The target is the enamine deaminase RidA from an unclassified Arthrobacter.

Target sequence: MKRKLEAATVGPFSAGIISDGICYLSAQGGLDPMTGDVVPGGIRAETRQAMENIAAILASGGMTLDDVLTVTCYLTDISEWPAMNEEYASHFGADQILPARTAVAVAALPLNLRIEIAATARAPR

Starting minibinder: MKVEIEILAKRRNYIIFRVRMEDGSEAIFLARDGKLRAFVLPPKKAREVLKRVLEESGMTEEEFIKYVKELAQ

All structures and binding effects described here are computed predictions, not measurements.

Problem: What happens if we make the change R32Q in the binder's third strand?

Solution: The predicted effect is negative. The binder's Arg32 lies against target Arg48 and forms a salt bridge with target Glu52, while the glutamine candidate cannot be placed reliably. The bridge may be worth more than the repulsion between the arginines costs. We keep the starting design.

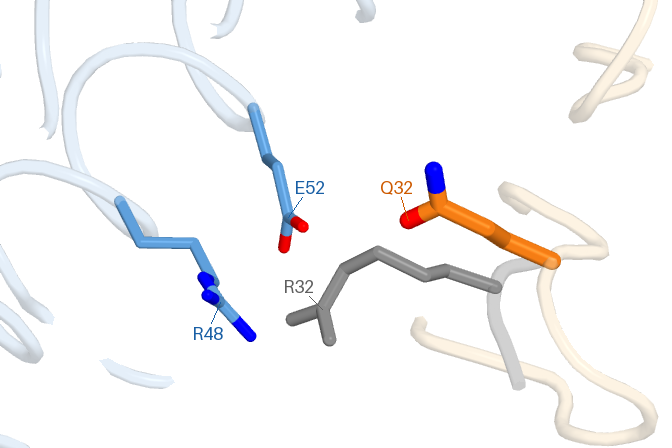
R32Q beside target Arg48 and Glu52, with the old side chain gray, the new one orange and the target residues blue. Throughout, dashed lines are the polar contacts of just the one model drawn; a bond that most other predictions lack is treated as absent in the text.

Problem: How does R37M, in the fourth strand, compare with the start?

Solution: Its predicted effect is strongly positive, making this the best design so far. Binder Arg37 has a backbone hydrogen bond to target Gln49, whereas Met37 rests on target Pro33 and Met34, a nonpolar patch that plausibly suits it better. Other contacts shift too: binder Lys35 gains a salt bridge to target Asp32, while binder Leu8 and Ile16 ease off target Ala59.

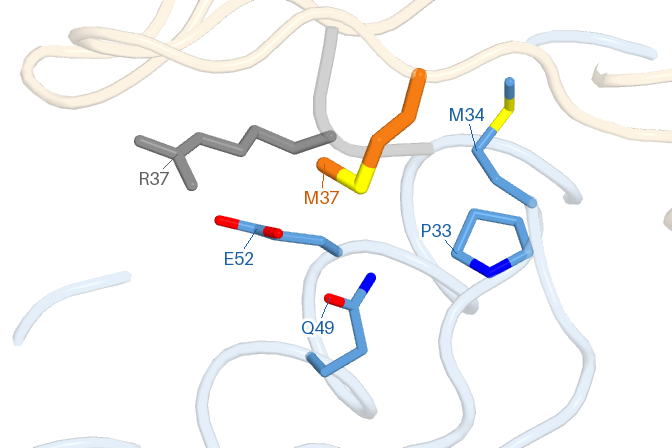
R37M with target Pro33, Met34, Qln49 and Glu52.

Problem: What does F39M/V40L do in the loop after that strand?

Solution: The predicted effect is strongly negative, and we discard the candidate. Beforehand, binder Phe39 meets target Pro33, Asn53 and Ala56, and binder Val40 meets target Ala7 and Ser60. Afterward there is no dependable model of the complex, so contacts cannot explain why two nonpolar replacements cost so much.

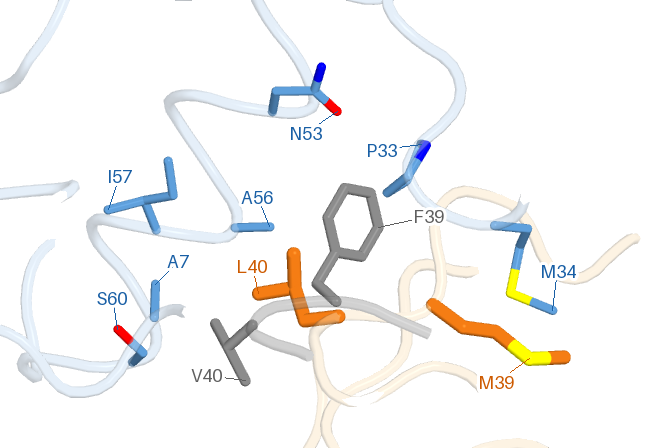
F39M/V40L among target Ala7, Pro33, Asn53, Ala56 and Ser60.

Problem: Suppose we alter the loop and the first helix with F39D/L50V?

Solution: This has a large negative predicted effect, and the binder's position becomes uncertain. Aspartate puts a charge where binder Phe39 covers target Pro33 and Ala56, while valine shortens binder Leu50, which reaches target Met34. Either could spoil nonpolar packing.

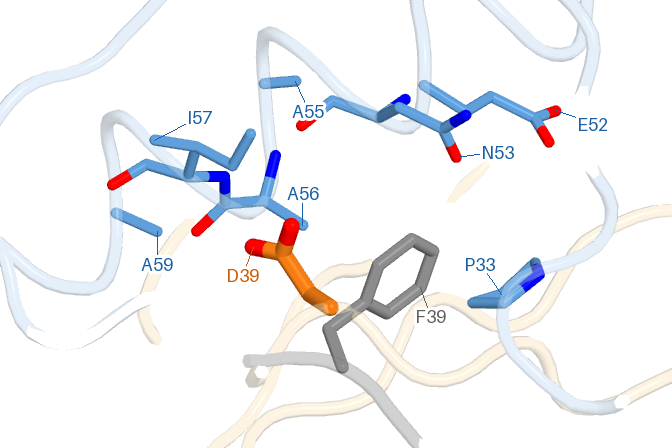
F39D laid onto the earlier design's pose, near target Pro33, Glu52, Asn53 and Ala56.

Problem: What should we expect of M37I/R47Q?

Solution: The predicted effect is strongly negative, with no convincing docked structure. Binder Met37 and Arg47 both lean on target Met34, and the arginine also hydrogen bonds to its backbone. Branched isoleucine and shorter glutamine may fit around this target loop poorly, though we cannot divide the blame.

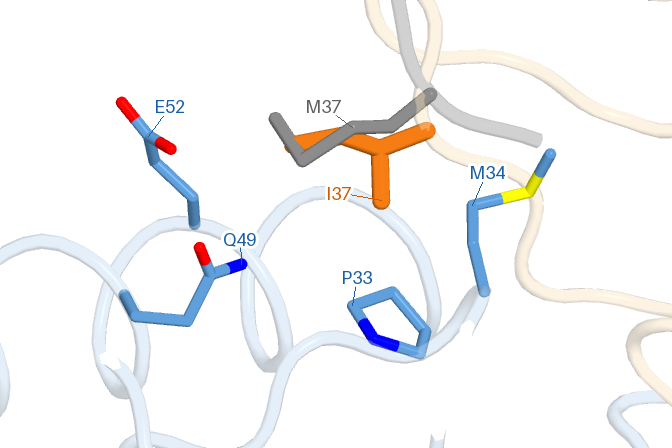
M37I with target Pro33, Met34, Gln49 and Glu52.

Problem: How does the binder respond to L8P/R32Q, in its first and third strands?

Solution: With a strongly negative predicted effect and no trustworthy placement. Binder Leu8 only grazes target Ala59, but proline may disturb its strand. Replacing binder Arg32, already unfavorable alone, gives up a salt bridge to target Glu52 and puts a hydrogen bond to target Gln49 at risk.

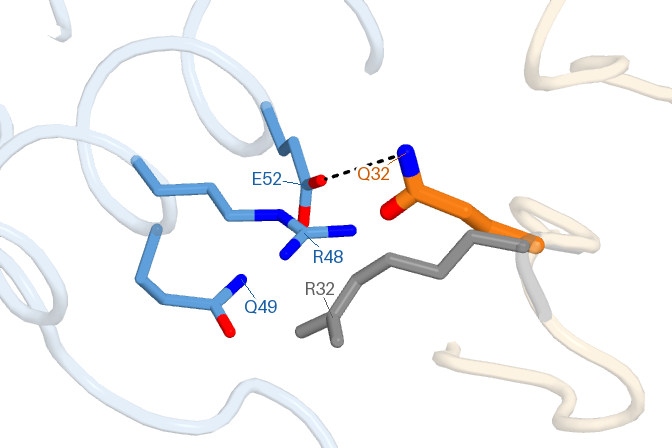
R32Q near target Arg48, Gln49 and Glu52.

Problem: Where does R12P/M21F/V40L take us?

Solution: The predicted effect is positive, and all three changes carry forward. Binder Leu40 keeps valine's contact with target Ala7 and trades Ser60 for Ile57, plausibly a better hydrophobic match. Binder Pro12 now skims the target from Ser90 to Gly93, and neighboring Arg11 gains a hydrogen bond to the backbone of target His91. Binder position 21 makes no lasting contact either way. No single change can claim the credit.

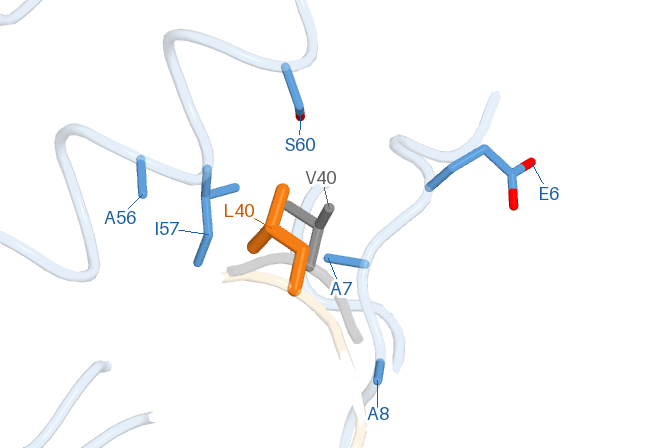
V40L among target Ala7, Ala8, Ala56, Ile57 and Ser60.

Problem: On this background, what comes of F39M/M59L?

Solution: A positive predicted effect makes it the best design so far. Binder Met39 retains target Pro33 and Ala56 but drops phenylalanine's contacts with Glu52 and Asn53, and binder position 59 stays off the interface. Target Ala8 gains a hydrogen bond between its backbone and that of binder Leu40, plus contact with binder Pro42. Notice that Met39 and Leu40 fare badly together in the earlier candidate. The surrounding sequence seems to matter, in a way the contacts do not explain.

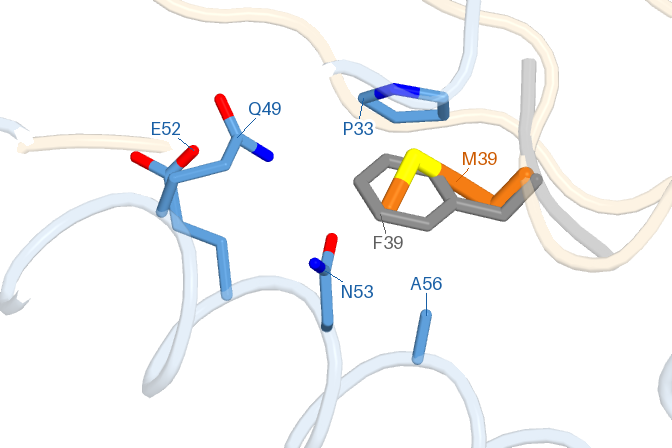
F39M with target Pro33, Glu52, Asn53 and Ala56.

Problem: What if L40F puts an aromatic ring in the binder's loop?

Solution: The predicted effect is strongly negative, so leucine stays. Phe40 still touches target Ala7, Ala56 and Ile57 and adds Ala8, but target Ala8 loses both the backbone hydrogen bond and its contact with binder Pro42. The bulkier ring may push the two loops out of alignment.

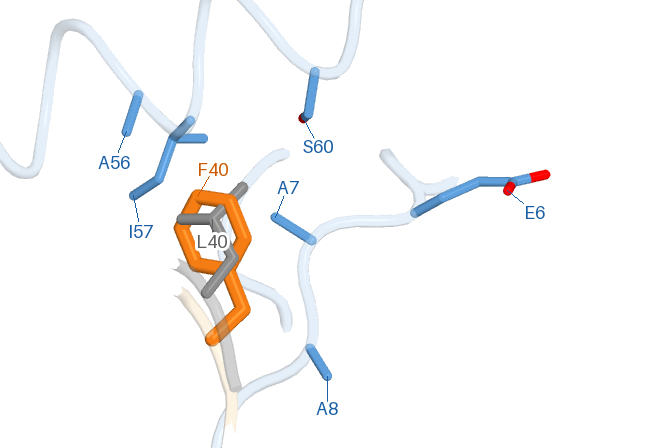
L40F among target Ala7, Ala8, Ala56 and Ile57.

Problem: How does the candidate L8V/M39H fare?

Solution: Its predicted effect is negative. Binder Val8 still reaches target Ala59, and binder His39 keeps target Pro33 and Ala56 while adding Asn53. However, binder Ile28 parts from target Ser60. That loss, or a polar ring on a nonpolar patch, could account for the result.

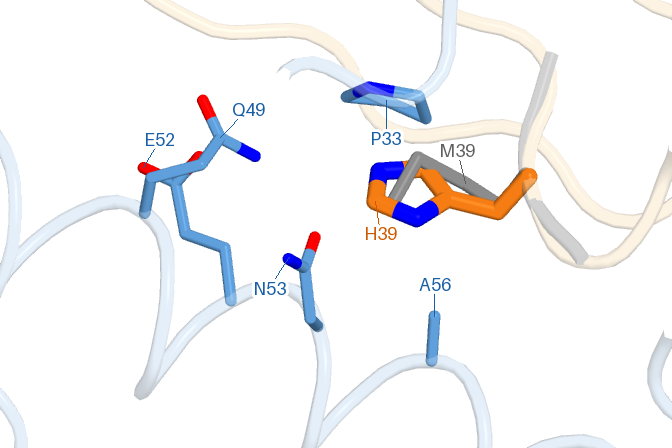
M39H beside target Pro33, Asn53 and Ala56.

Problem: What follows when R32T/M39R removes one arginine and adds another?

Solution: A large negative predicted effect follows. Binder Arg39 maintains the packing on target Pro33 and Ala56 and hydrogen bonds to Asn53. Binder Thr32, though, hardly reaches target Glu52, leaving no salt bridge there and no hydrogen bond to target Gln49. The new bond apparently does not compensate.

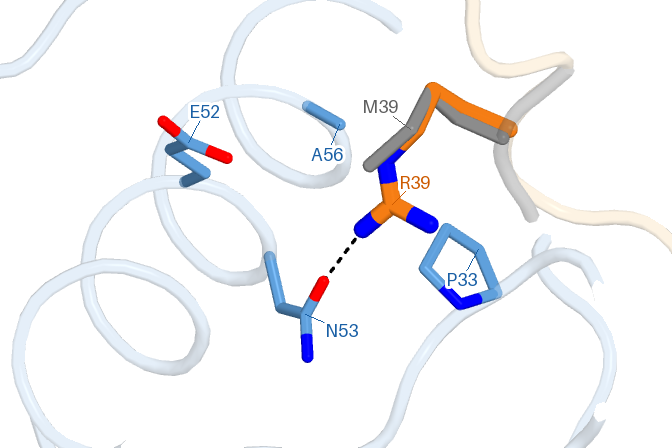
M39R with target Pro33, Glu52, Asn53 and Ala56.

Problem: What about I28L/R32M/L41M?

Solution: Here the predicted effect is strongly negative, and no reliable complex emerges. In the best design so far, binder Ile28 rests on target Ser60, and binder Leu41 just brushes target Ala8 and Pro33. Methionine at binder position 32 cannot pair with the charge of target Glu52, making it a likely, though not isolated, cause.

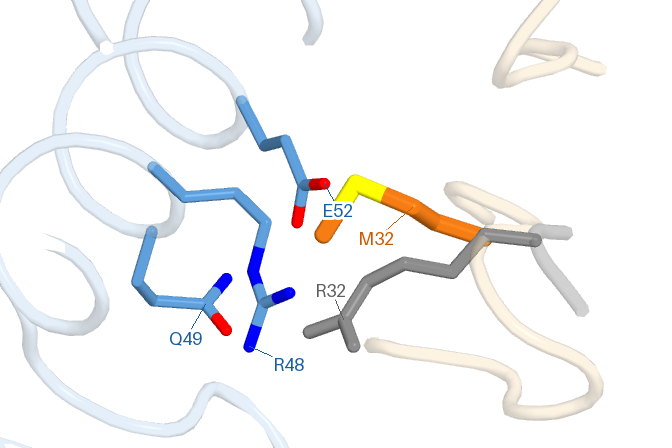
R32M laid onto the earlier design's pose, beside target Arg48, Gln49 and Glu52.

Problem: What does N13S do in the loop after the first strand?

Solution: The predicted effect is neutral, and we retain asparagine. Binder Asn13 makes only glancing contact with target Ser90, and serine makes none that persists. Little seems to depend on that contact.

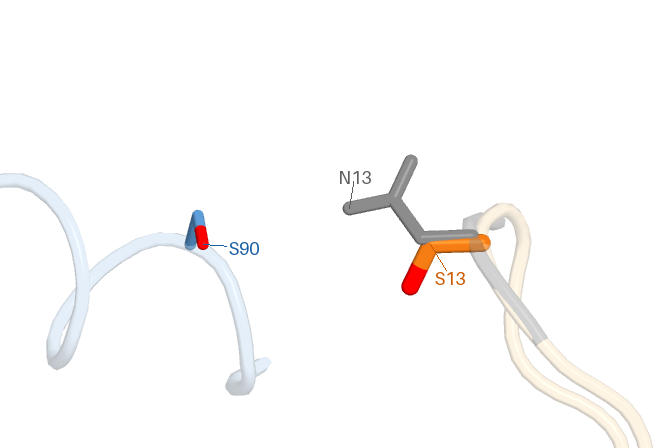
N13S near target Ser90.

Problem: How does N13D/I16R/A38Y compare with the best design so far?

Solution: Its predicted effect is strongly negative, and its placement is unreliable. Binder Ile16 sits on target Ala55 and Ala59, small nonpolar residues that probably accommodate a long, charged arginine badly. Binder Asn13 and Ala38 have only marginal contacts, but added charge or bulk there could also contribute.

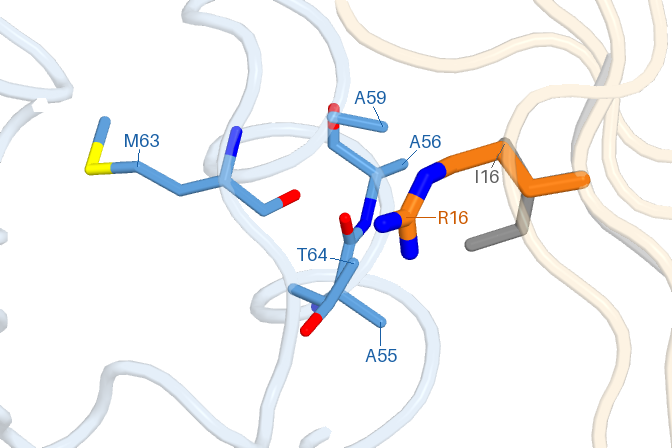
I16R laid onto the earlier design's pose, near target Ala55, Ala56 and Ala59.

Problem: Suppose we introduce polar side chains with I28Q/A38Q/L40D?

Solution: The predicted effect is large and negative. Binder Gln28 exchanges packing on target Ser60 for a hydrogen bond to the backbone of target Ala56, and binder position 38 remains peripheral. Binder Asp40 loses leucine's hold on target Ala7, Ala8, Ala56 and Ile57, and binder Pro42 leaves target Ala8. A charge in that nonpolar site is the likeliest difficulty.

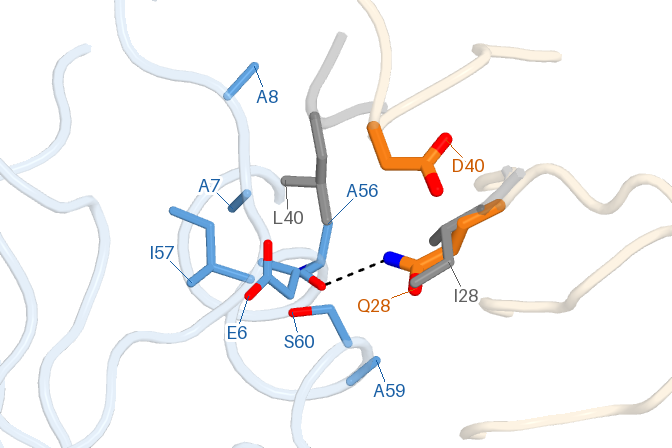
L40D and I28Q among target Ala7, Ala8, Ala56, Ile57 and Ser60.

Problem: And what of L40E on its own?

Solution: The predicted effect is again strongly negative. Binder Glu40 preserves leucine's contacts and adds hydrogen bonds to target Ser60 and the backbone of target Ile57, so contacts alone do not explain it. Presumably, stripping water from a carboxylate costs more than these bonds return.

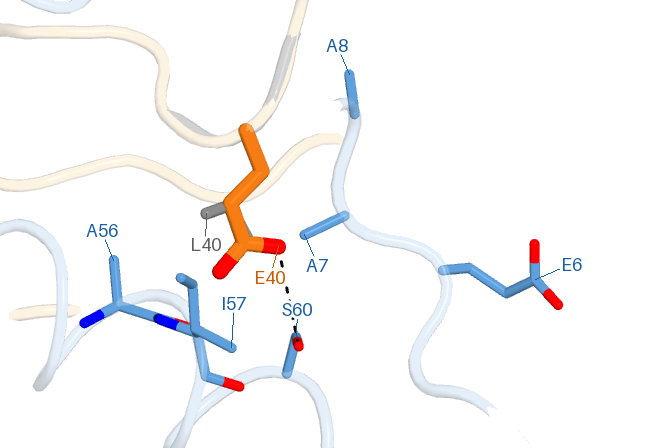
L40E with target Glu6, Ala7, Ala8, Ala56, Ile57 and Ser60.

Problem: What happens with L40P/L41P/R47D?

Solution: This candidate has a strongly negative predicted effect and no credible position on the target. Proline lacks an amide hydrogen and restricts the backbone, so two in a row may disrupt the pairing of binder position 40 with target Ala8. Aspartate also cannot donate the hydrogen bond that binder Arg47 gives the backbone of target Met34.

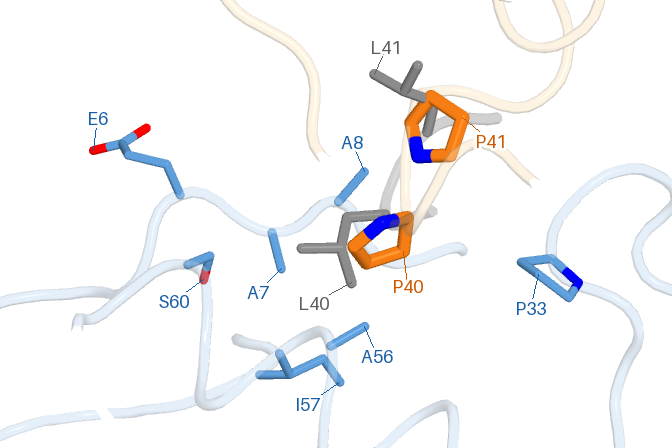
L40P and L41P near target Ala7, Ala8, Pro33, Ala56 and Ile57.

Problem: How does L30H, in the third strand, turn out?

Solution: The predicted effect is negative. Both side chains lie against target Glu52, and binder Arg11 even gains a hydrogen bond to target Thr64. The contacts offer no clear reason for the decline, and leucine stays.

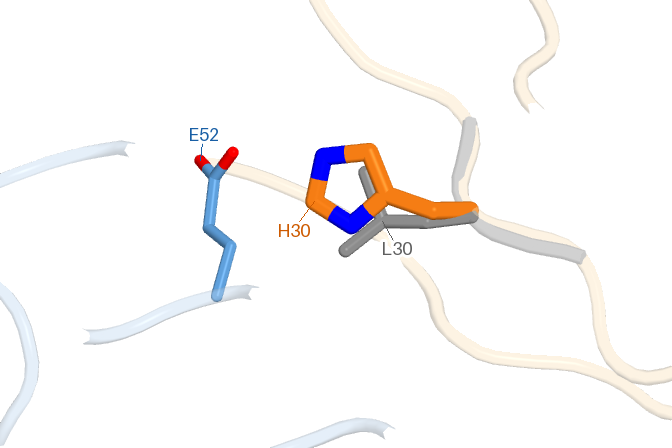
L30H beside target Glu52.

Problem: What does R11H do in the first strand?

Solution: Its predicted effect is neutral, so it is not adopted. Binder Arg11 forms a salt bridge with target Asp66, whereas histidine rests against target Leu65. Either the new packing offsets the lost bridge, or neither matters much.

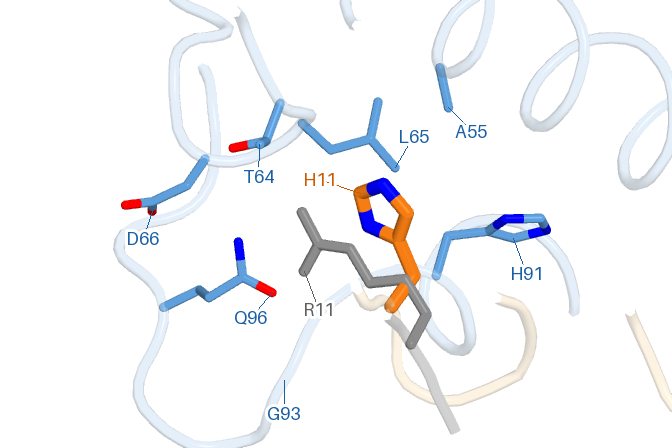
R11H among target Thr64, Leu65, Asp66 and His91.

The best design overall is the candidate reached with F39M/M59L. It carries R12P/M21F/R37M/F39M/V40L/M59L relative to the start, with a strongly positive combined predicted effect and a confidently modelled interface.

Final sequence: MKVEIEILAKRPNYIIFRVRFEDGSEAIFLARDGKLMAMLLPPKKAREVLKRVLEESGLTEEEFIKYVKELAQ

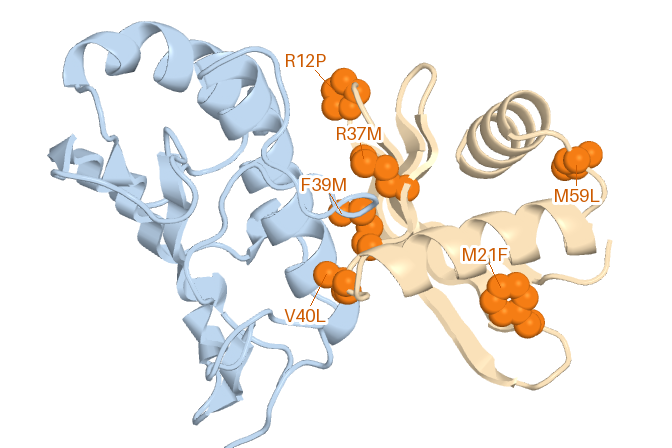
The whole final complex, with the target pale blue, the binder pale orange and side chains that differ from the start as orange spheres.

What, then, does this target want from a binder? The predictions favor nonpolar cover for target Pro33 and Met34, supplied by binder Met37, Met39, Ala46 and Leu50, with binder Arg47 bonding to the target's backbone. Of these, only Met37 has its benefit shown in isolation. At binder position 40 they favor leucine, which fits against target Ala7, Ala56 and Ile57 while allowing a backbone hydrogen bond with Ala8.

Along the target helix, they favor binder Arg32 paired with target Glu52, leucine over histidine at binder position 30, and probably nonpolar side chains at 16 and 28. Binder positions 11 and 13 tolerate histidine and serine respectively. The predictions argue against removing Arg32 or putting an acid or a bulky ring at position 40 and, less directly, against charges at 16 or 39 and prolines at 8, 40 or 41. Extra hydrogen bonds do not appear to rescue a charge placed in a nonpolar site.